# Side-chain changes in a minibinder against a BON domain-containing protein

A leucine near the end of a target helix stood out at this site, offering a hydrophobic side chain among largely polar neighbours. The target was a BON domain-containing protein from unclassified Acidobacteriota, and the binder was a three-helix minibinder of 70 residues. All structures and binding effects described here were predicted, not measured.

Target sequence: MCRHTTSIALVLALTFCVGGCGGSTASTPRTSGAAGMSSTEDATITARVKTALLNDTQLNATRIDIVTANGVVTMSGTVRSKAEEQRAIQLARQVSGVKDVKSSLQVSPGS

Starting binder: NSYDMIADLFDMIREEPREFAEERRRLRRIAERRLRAARRRGGEAAYEVRFLEEMLRRFDRLDARVAAAQ

A model of the two together, with the target as the first chain:
Amino acid sequence: MCRHTTSIALVLALTFCVGGCGGSTASTPRTSGAAGMSSTEDATITARVKTALLNDTQLNATRIDIVTANGVVTMSGTVRSKAEEQRAIQLARQVSGVKDVKSSLQVSPGS
Amino acid sequence: NSYDMIADLFDMIREEPREFAEERRRLRRIAERRLRAARRRGGEAAYEVRFLEEMLRRFDRLDARVAAAQ
């Protein structure tokens, strides 16, 4: 009668710690640093674009709004000529970190 | 208008003044230059003079806060 021996070996297999199931969520300690990439770097780009536009004496940046998202600068508002629109785009593209520039500027010619 | 853009840029600089140190210096110089030009034009630029004088006072206050915060 040799029987009970087998049962004891089974107990060891049960101590499987669930620690291994951690691969579920630990991944993103938040790449918030990366989220900082989408918000903090965008804020930096916005500040640099605004500074460049204000520094230019030929461009009257009085009615231009700047919004940056994921490296894409969107300009909206009103300029006095097509030449002013193109200059604003050129200045924005020269800013470090800008991936693309989208223009929603309206040209309102002065009389 | 350019006054709104200057105010917005100052607010952005104020949140991270050490990171935007170059922008802080450039915007201060832009404001000083524009103030001199507005004073030269005289009375029709009175609002611009008042705005730029206030902005320069804000820059002085910000620099003092940065120096006090360690």
């Amino acid at each position: 009668m040799c029987r009970h021996t087998t049962s004891i070996a089974l107990v060891l297999a049960l101590t499987f710690c669930v620690g291994g199931c951690g691969g579920s969520t630990a991944s993103t300690p938040r790449t918030s640093g990366a989220a900082g990439m989408s918000s903090t770097e965008d804020a930096t780009i916005t500040a640099r674009v605004k500074t460049a536009l204000l520094n230019d004496t030929q461009l009257n940046a009085t009615r231009i709004d700047i919004v940056t998202a994921n490296g894409v600068v969107t300009m909206s508002g009103t300029v006095r000529s097509k030449a002013e629109e193109q200059r604003a785009i050129q200045l924005a593209r020269q800013v470090s970190g800008v991936k693309d520039v989208k223009s929603s500027l309206q040209v309102s010619p002065g009389s | 208008n350019s006054y709104d853009m200057i105010a917005d840029l100052f607010d952005m600089i104020r949140e991270e003044p050490r990171e935007f140190a170059e922008e802080r210096r450039r915007l201060r110089r832009i404001a000083e230059r524009r103030l001199r030009a507005a004073r030269r034009r005289g009375g029709e630029a009175a609002y611009e003079v008042r705005f730029l004088e206030e902005m320069l006072r804000r820059f002085d206050r910000l620099d003092a806060r940065v120096a006090a915060a360690q």

That leucine, target L54, lay against binder M5 and I6 from helix 1 and I30 from helix 2. Binder L9, M12 and F20 covered the target helix from A43 to T51, while binder D8 and E23 formed salt bridges with target K50 and R48, respectively. Each candidate was built on and compared with the reference, meaning the best design so far.

## Candidate 1: D4G and E19Q

Of the starting design and the D4G/E19Q candidate, the better predicted binder was the candidate. On binder helix 2, E19 had only grazed target T44, whereas Q19 hydrogen-bonded to it. An amide can both donate and accept hydrogen bonds, which suits a threonine hydroxyl. Binder position 4, on helix 1, had no lasting target contact before or after, and binder M5 lost its contact with target A61.

The new bond was a plausible source of the gain, though neither change was tested alone. Both were carried forward.

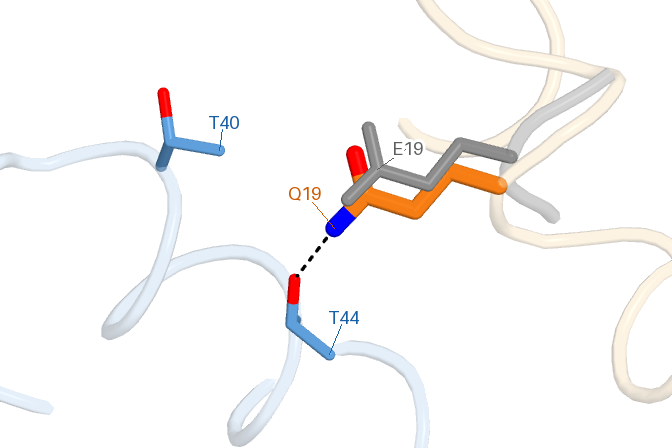
Binder E19Q beside target T40 and T44, with the old side chain in gray, the new one in orange and target residues in blue. In every panel, a dashed line is a polar contact in that particular model; some don't hold up in repeat predictions, and the text doesn't count them.

## Candidate 2: M12W and Q19S

Carrying M12W and Q19S, the binder was predicted to fall far short of the reference. Binder M12 had rested against target A43, T46 and A47, and binder Q19 had bonded to target T44, but the candidate could not be placed reliably. Tryptophan may have been too bulky for a surface that flexible methionine could follow, and serine may have been too short to reach T44. Neither change was kept.

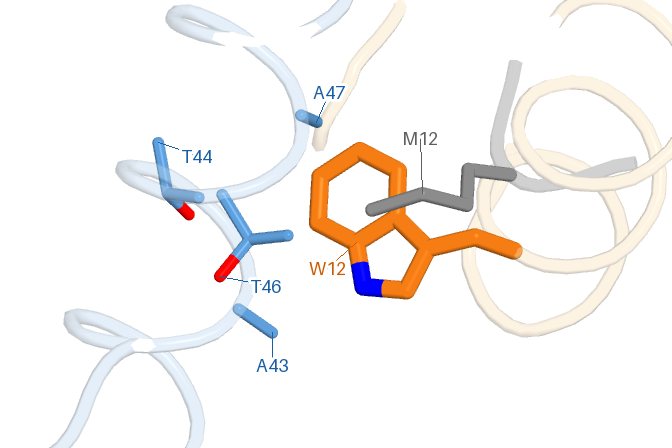
Binder M12W with target A43, T44, T46 and A47.

## Candidate 3: M12L and E23F

With M12L and E23F, the modelled interface bound far worse, and no dependable arrangement of the complex emerged. In the reference, E23 on binder helix 2 lay against target A47 and R48 and paired with the arginine's charge, a salt bridge that phenylalanine cannot make. Leucine kept binder position 12 hydrophobic, but its shorter, branched shape may have fitted target A43, T46 and A47 less well. The effects could not be separated, and the reference stood.

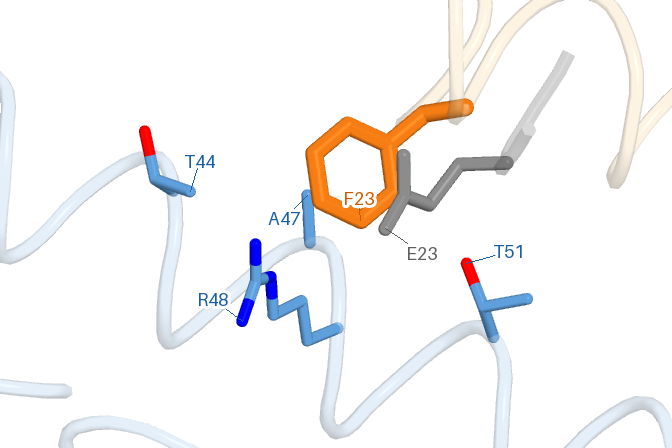
Binder E23F with target T44, A47, R48 and T51.

## Candidate 4: L27K and R34N

Once L27K and R34N were introduced on helix 2, binding was expected to drop sharply relative to the reference. Binder L27 had brushed target L54, and binder R34 had hydrogen-bonded to the L54 backbone. The candidate had no trustworthy placement, so any explanation was an inference: lysine brought a charge near a hydrophobic patch, while asparagine probably lacked arginine's reach. Both changes were dropped.

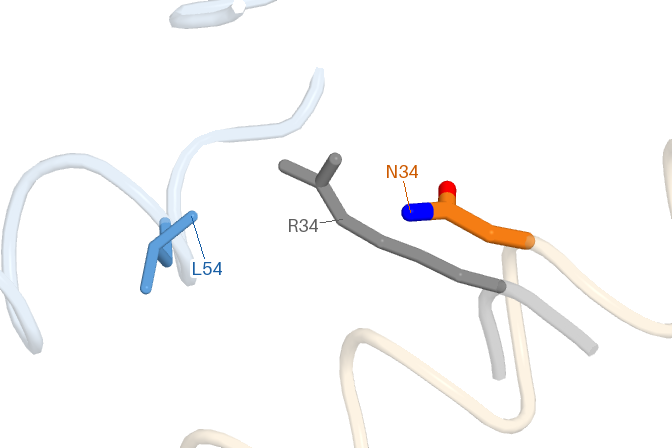
Binder R34N near target L54, with the candidate laid onto the earlier design's pose.

## Candidate 5: S2N

Between the reference and the S2N candidate, the predictions favored the candidate. In the binder's N-terminal loop, S2 had made only glancing contact with target L54, A61 and T62. N2 settled against L54, suggesting that the somewhat larger side chain covered the edge of the leucine better while remaining polar enough for an exposed loop. This was the only change, so it earned the credit and entered the reference.

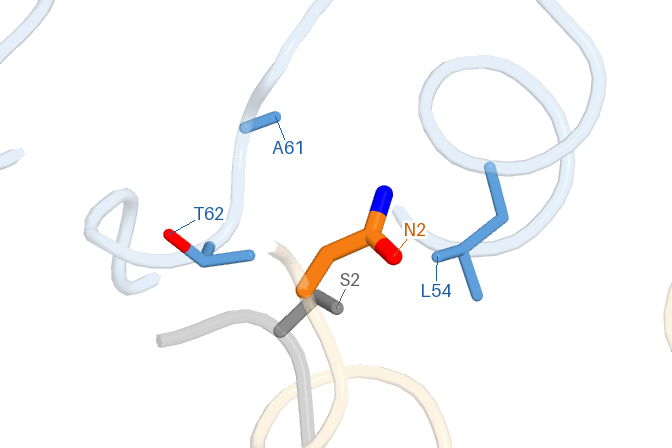
Binder S2N with target L54, A61 and T62.

## Candidate 6: M5V, I6Y and D8E

The binder bearing M5V, I6Y and D8E, all on helix 1, greatly underperformed the reference in predicted binding. Binder M5 had reached target K50, L53, L54 and I64, but V5 retained only K50 and L54. Binder Y6 still met target L54, and E8 preserved the salt bridge to target K50.

The clearest loss was therefore the short valine's failure to reach L53 and I64, although the other changes may also have carried a cost. None was retained.

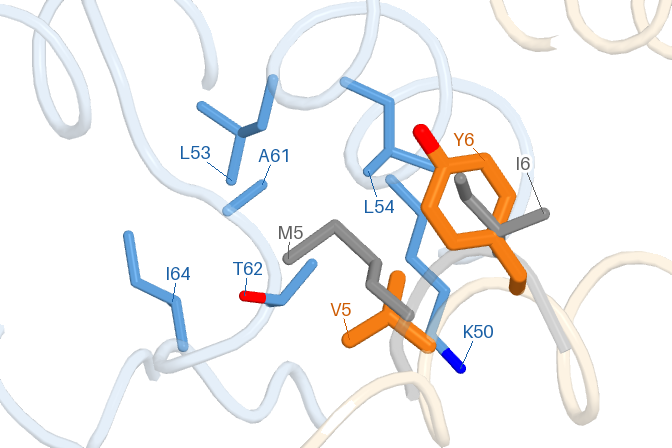
Binder M5V and I6Y with target K50, L53, L54, A61, T62 and I64.

## Candidate 7: L9D

For the L9D candidate, computed binding was far weaker, and the binder found no reliable position on the target. L9, on binder helix 1, had sat in the middle of the interface against target A47, K50 and T51. Aspartate removed that hydrophobic cover and put a charge where it would probably have to shed water. The nearby lysine apparently did not compensate. L9 stayed.

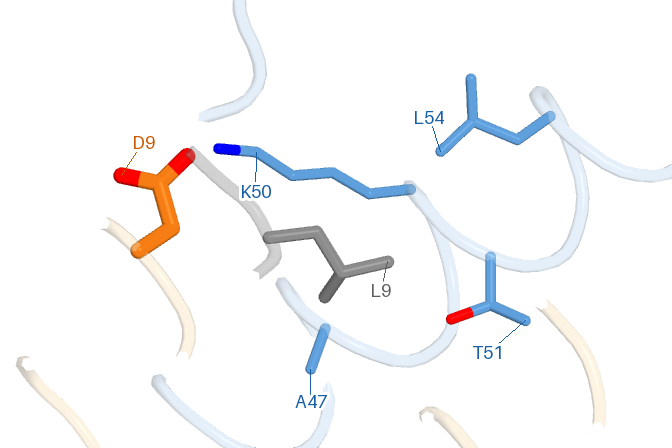
Binder L9D with target A47, K50, T51 and L54, the candidate laid onto the earlier design's pose.

## Candidate 8: M5Q and D8V

With M5Q and D8V in place, binding was expected to decrease greatly. Binder Q5 hydrogen-bonded to target K50 and touched T62, but gave up methionine's contacts with target L53, L54 and I64. Binder V8 lost the salt bridge to K50 and held no steady contact in its place. Glutamine is about as long as methionine, so length without hydrophobic character may have been insufficient, though the lost charge pair could also have mattered. The reference was unchanged.

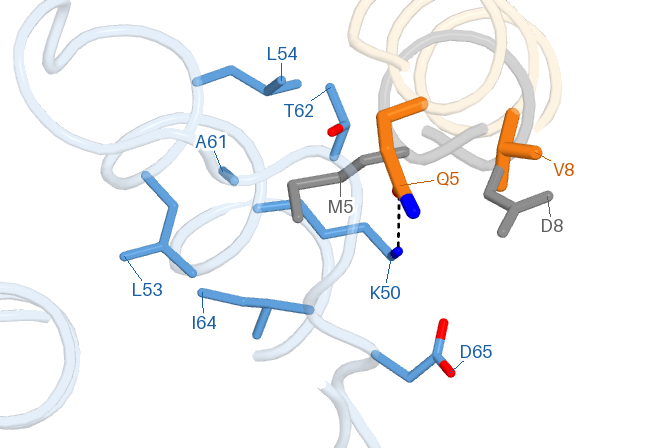
Binder M5Q and D8V with target residues including K50, L53, L54, T62 and I64.

## Candidate 9: Q19R and R26Q

Of the reference and the Q19R/R26Q candidate, neither was clearly the better predicted binder. Binder R19 exchanged the hydrogen bond to target T44 for contact with target T40. Further along helix 2, Q26 leaned on target T51 as R26 had. The new T40 contact may have offset the lost bond. The changes were not carried forward.

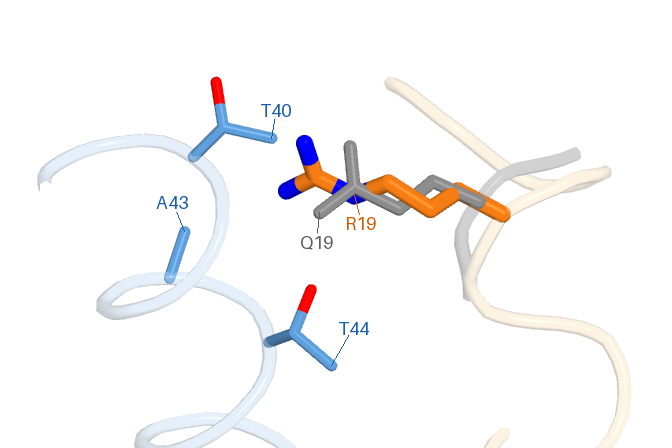
Binder Q19R with target T40, A43 and T44.

## Candidate 10: Q19N

Carrying Q19N alone, the binder was predicted to underperform the reference. Asparagine has the same amide as glutamine on a chain one methylene shorter, and N19 merely skimmed target T44 where Q19 had hydrogen-bonded to it. Unlike arginine, it picked up no replacement contact, which suggested that reach mattered at this position. Q19 was kept.

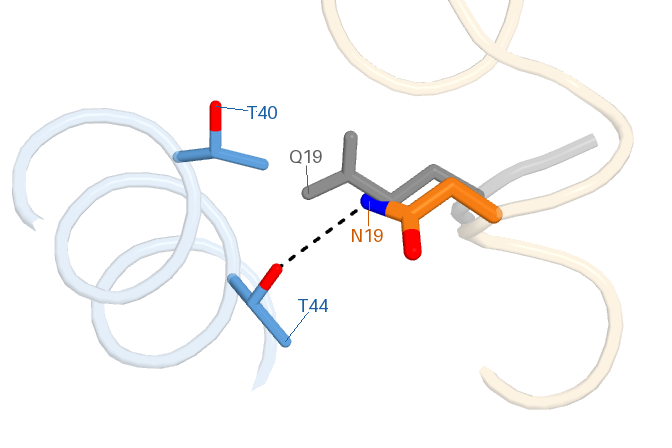
Binder Q19N with target T40 and T44.

## Candidate 11: N2Q, L9I and I30H

For N2Q, L9I and I30H together, the modelled interface bound much worse. Binder Q2 shifted from target L54 to T62. Binder I9 kept target K50 but lost A47 and T51, perhaps because branching near the backbone suited this surface poorly. Binder H30 stayed against target L54 and bonded to its backbone, but lost target N55.

Unchanged binder residues suffered too: M5 left target I64, I6 left L54, and R34 lost its bond to the L54 backbone. This looked like a broader shift that could not be assigned to one change, and all were discarded.

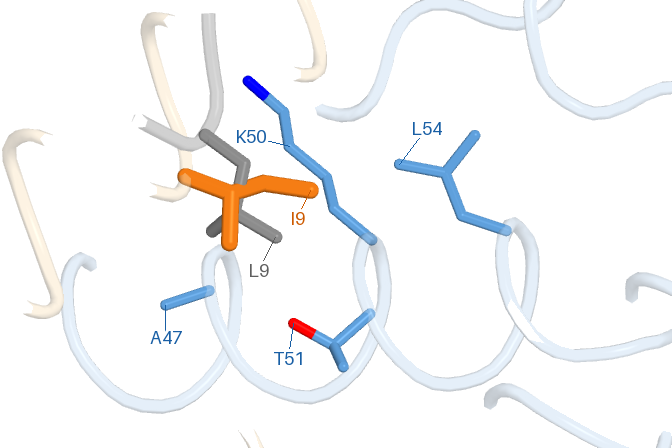
Binder L9I with target A47, K50, T51 and L54.

## Candidate 12: I6M

Once I6M was made, binding was expected to increase relative to the reference. Both side chains lay against target L54 from helix 1, but with methionine present, binder N2 gained a backbone-to-backbone hydrogen bond with target N60. A flexible, unbranched side chain may have let the binder's N-terminus settle closer to that target loop. I6M joined the reference.

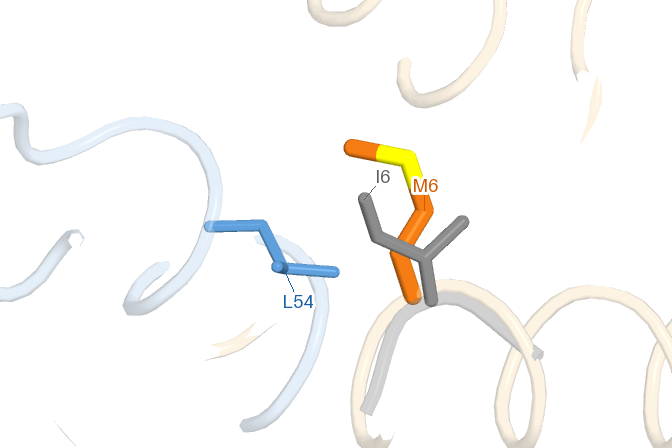
Binder I6M with target L54.

## Candidate 13: M12N, F20E and R34W

Between the reference and the M12N/F20E/R34W candidate, the reference was by far the better predicted binder. The candidate yielded no credible complex. Binder M12 and F20 had together covered target A43, T44, T46 and A47, a methyl-rich surface probably ill suited to an amide and a carboxylate. Binder R34 had hydrogen-bonded to target N60 and the L54 backbone, an arrangement tryptophan was unlikely to reproduce. Any of these changes could have contributed, and none was kept.

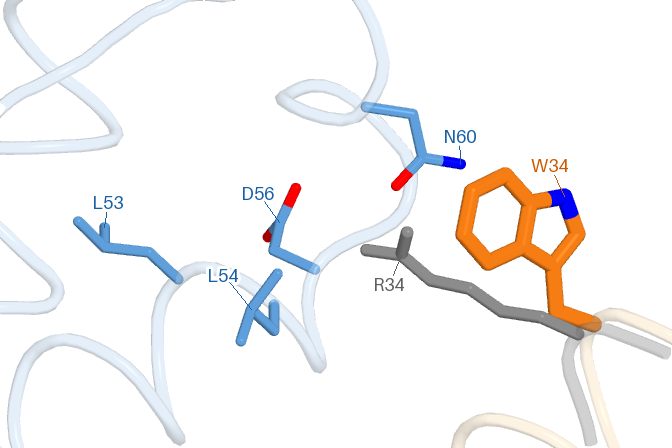
Binder R34W with target L53, L54, D56 and N60, the candidate laid onto the earlier design's pose.

## Candidate 14: R26Q

The binder with R26Q alone roughly matched the reference in predicted binding. Arginine and glutamine both rested on target T51, as they had in candidate 9. The contact probably depended on the aliphatic stem that the two share more than on a positive charge. R26 remained.

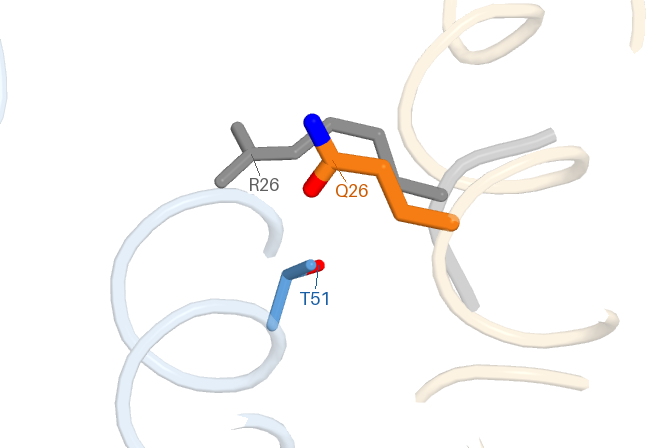
Binder R26Q with target T51.

## Candidate 15: E16A, F59H and V66I

With E16A, F59H and V66I, the interface was computed to bind better. Binder position 16 lay in the loop between helices 1 and 2, and positions 59 and 66 lay on helix 3. None had a persistent target contact before or after, so the contacts did not explain the gain. All three changes were carried forward together.

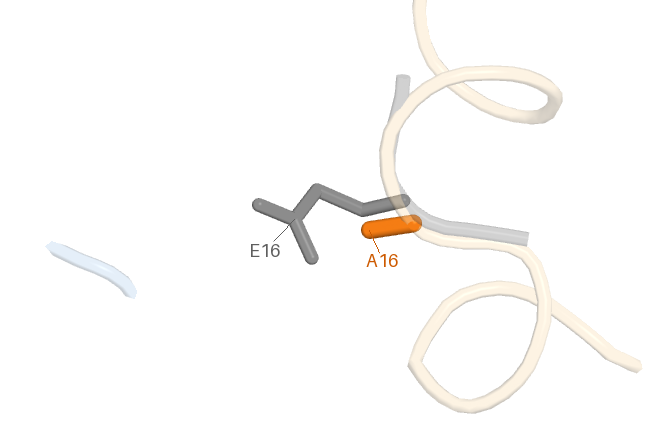
Binder E16A, with no target residue close enough to be drawn.

## Candidate 16: N2D, M5F and F20Y

After N2D, M5F and F20Y, binding was expected to fall far below that of the reference. Binder N2 had touched target L54 and N60 and hydrogen-bonded to the backbones of target L59 and N60, whereas D2 met only target T62. Binder F5 kept target K50 and L54 but traded L53 and I64 for A61 and T62, as though the rigid ring could not follow methionine's path. Binder Y20 kept target T44 and lost A43 and A47.

Elsewhere, binder I30 gained target T51, binder Q19 lost a bond to the target T40 backbone, and binder E23 lost target A47. No single cause could be isolated, and the reference stood.

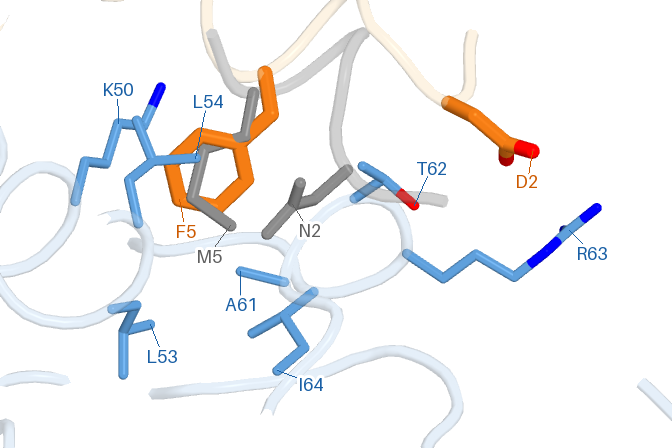
Binder M5F and N2D with target residues including K50, L53, L54, A61, T62 and I64.

## The final design

The best design was candidate 15, which carried S2N, D4G, I6M, E16A, E19Q, F59H and V66I. It was predicted to bind far better than the starting design, with a confidently modelled interface.

Final binder: NNYGMMADLFDMIREAPRQFAEERRRLRRIAERRLRAARRRGGEAAYEVRFLEEMLRRHDRLDARIAAAQ

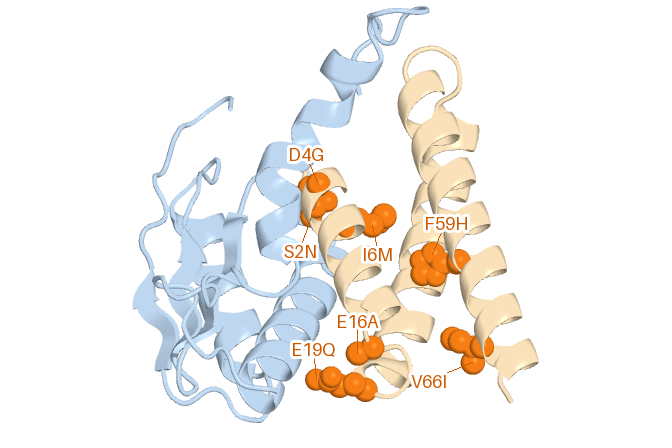
The whole final complex, with the target in pale blue, the binder in pale orange and side chains that differ from the start as orange spheres.

## What this target wants from a binder

The predictions favored a hydrophobic strip of closely fitting side chains. Binder M5 reached target L53 and I64, M6 and I30 flanked target L54, L9 covered target A47, K50, T51 and L54, and M12 and F20 covered the small target residues around A43 and A47. Single changes supported leucine over aspartate at position 9 and methionine over isoleucine at position 6. Evidence for the rest of the strip came from contacts and combined changes.

Around the strip, the predictions favored polar residues of suitable reach: binder N2 at target L54, L59 and N60, Q19 at target T40 and T44, and E23 opposite target R48. Binder R33, never varied, hydrogen-bonded to target N55, and R34 bonded to target N60 and the L54 backbone. Binder position 26 accepted arginine or glutamine.

The predictions argued most directly against aspartate at binder position 9 and a shortened amide at 19. They also disfavored every combination that replaced binder M5, M12, F20, E23 or R34, even with a similar residue, so a matching hydrophobic shape appeared to be a safer guide than hydrophobicity alone.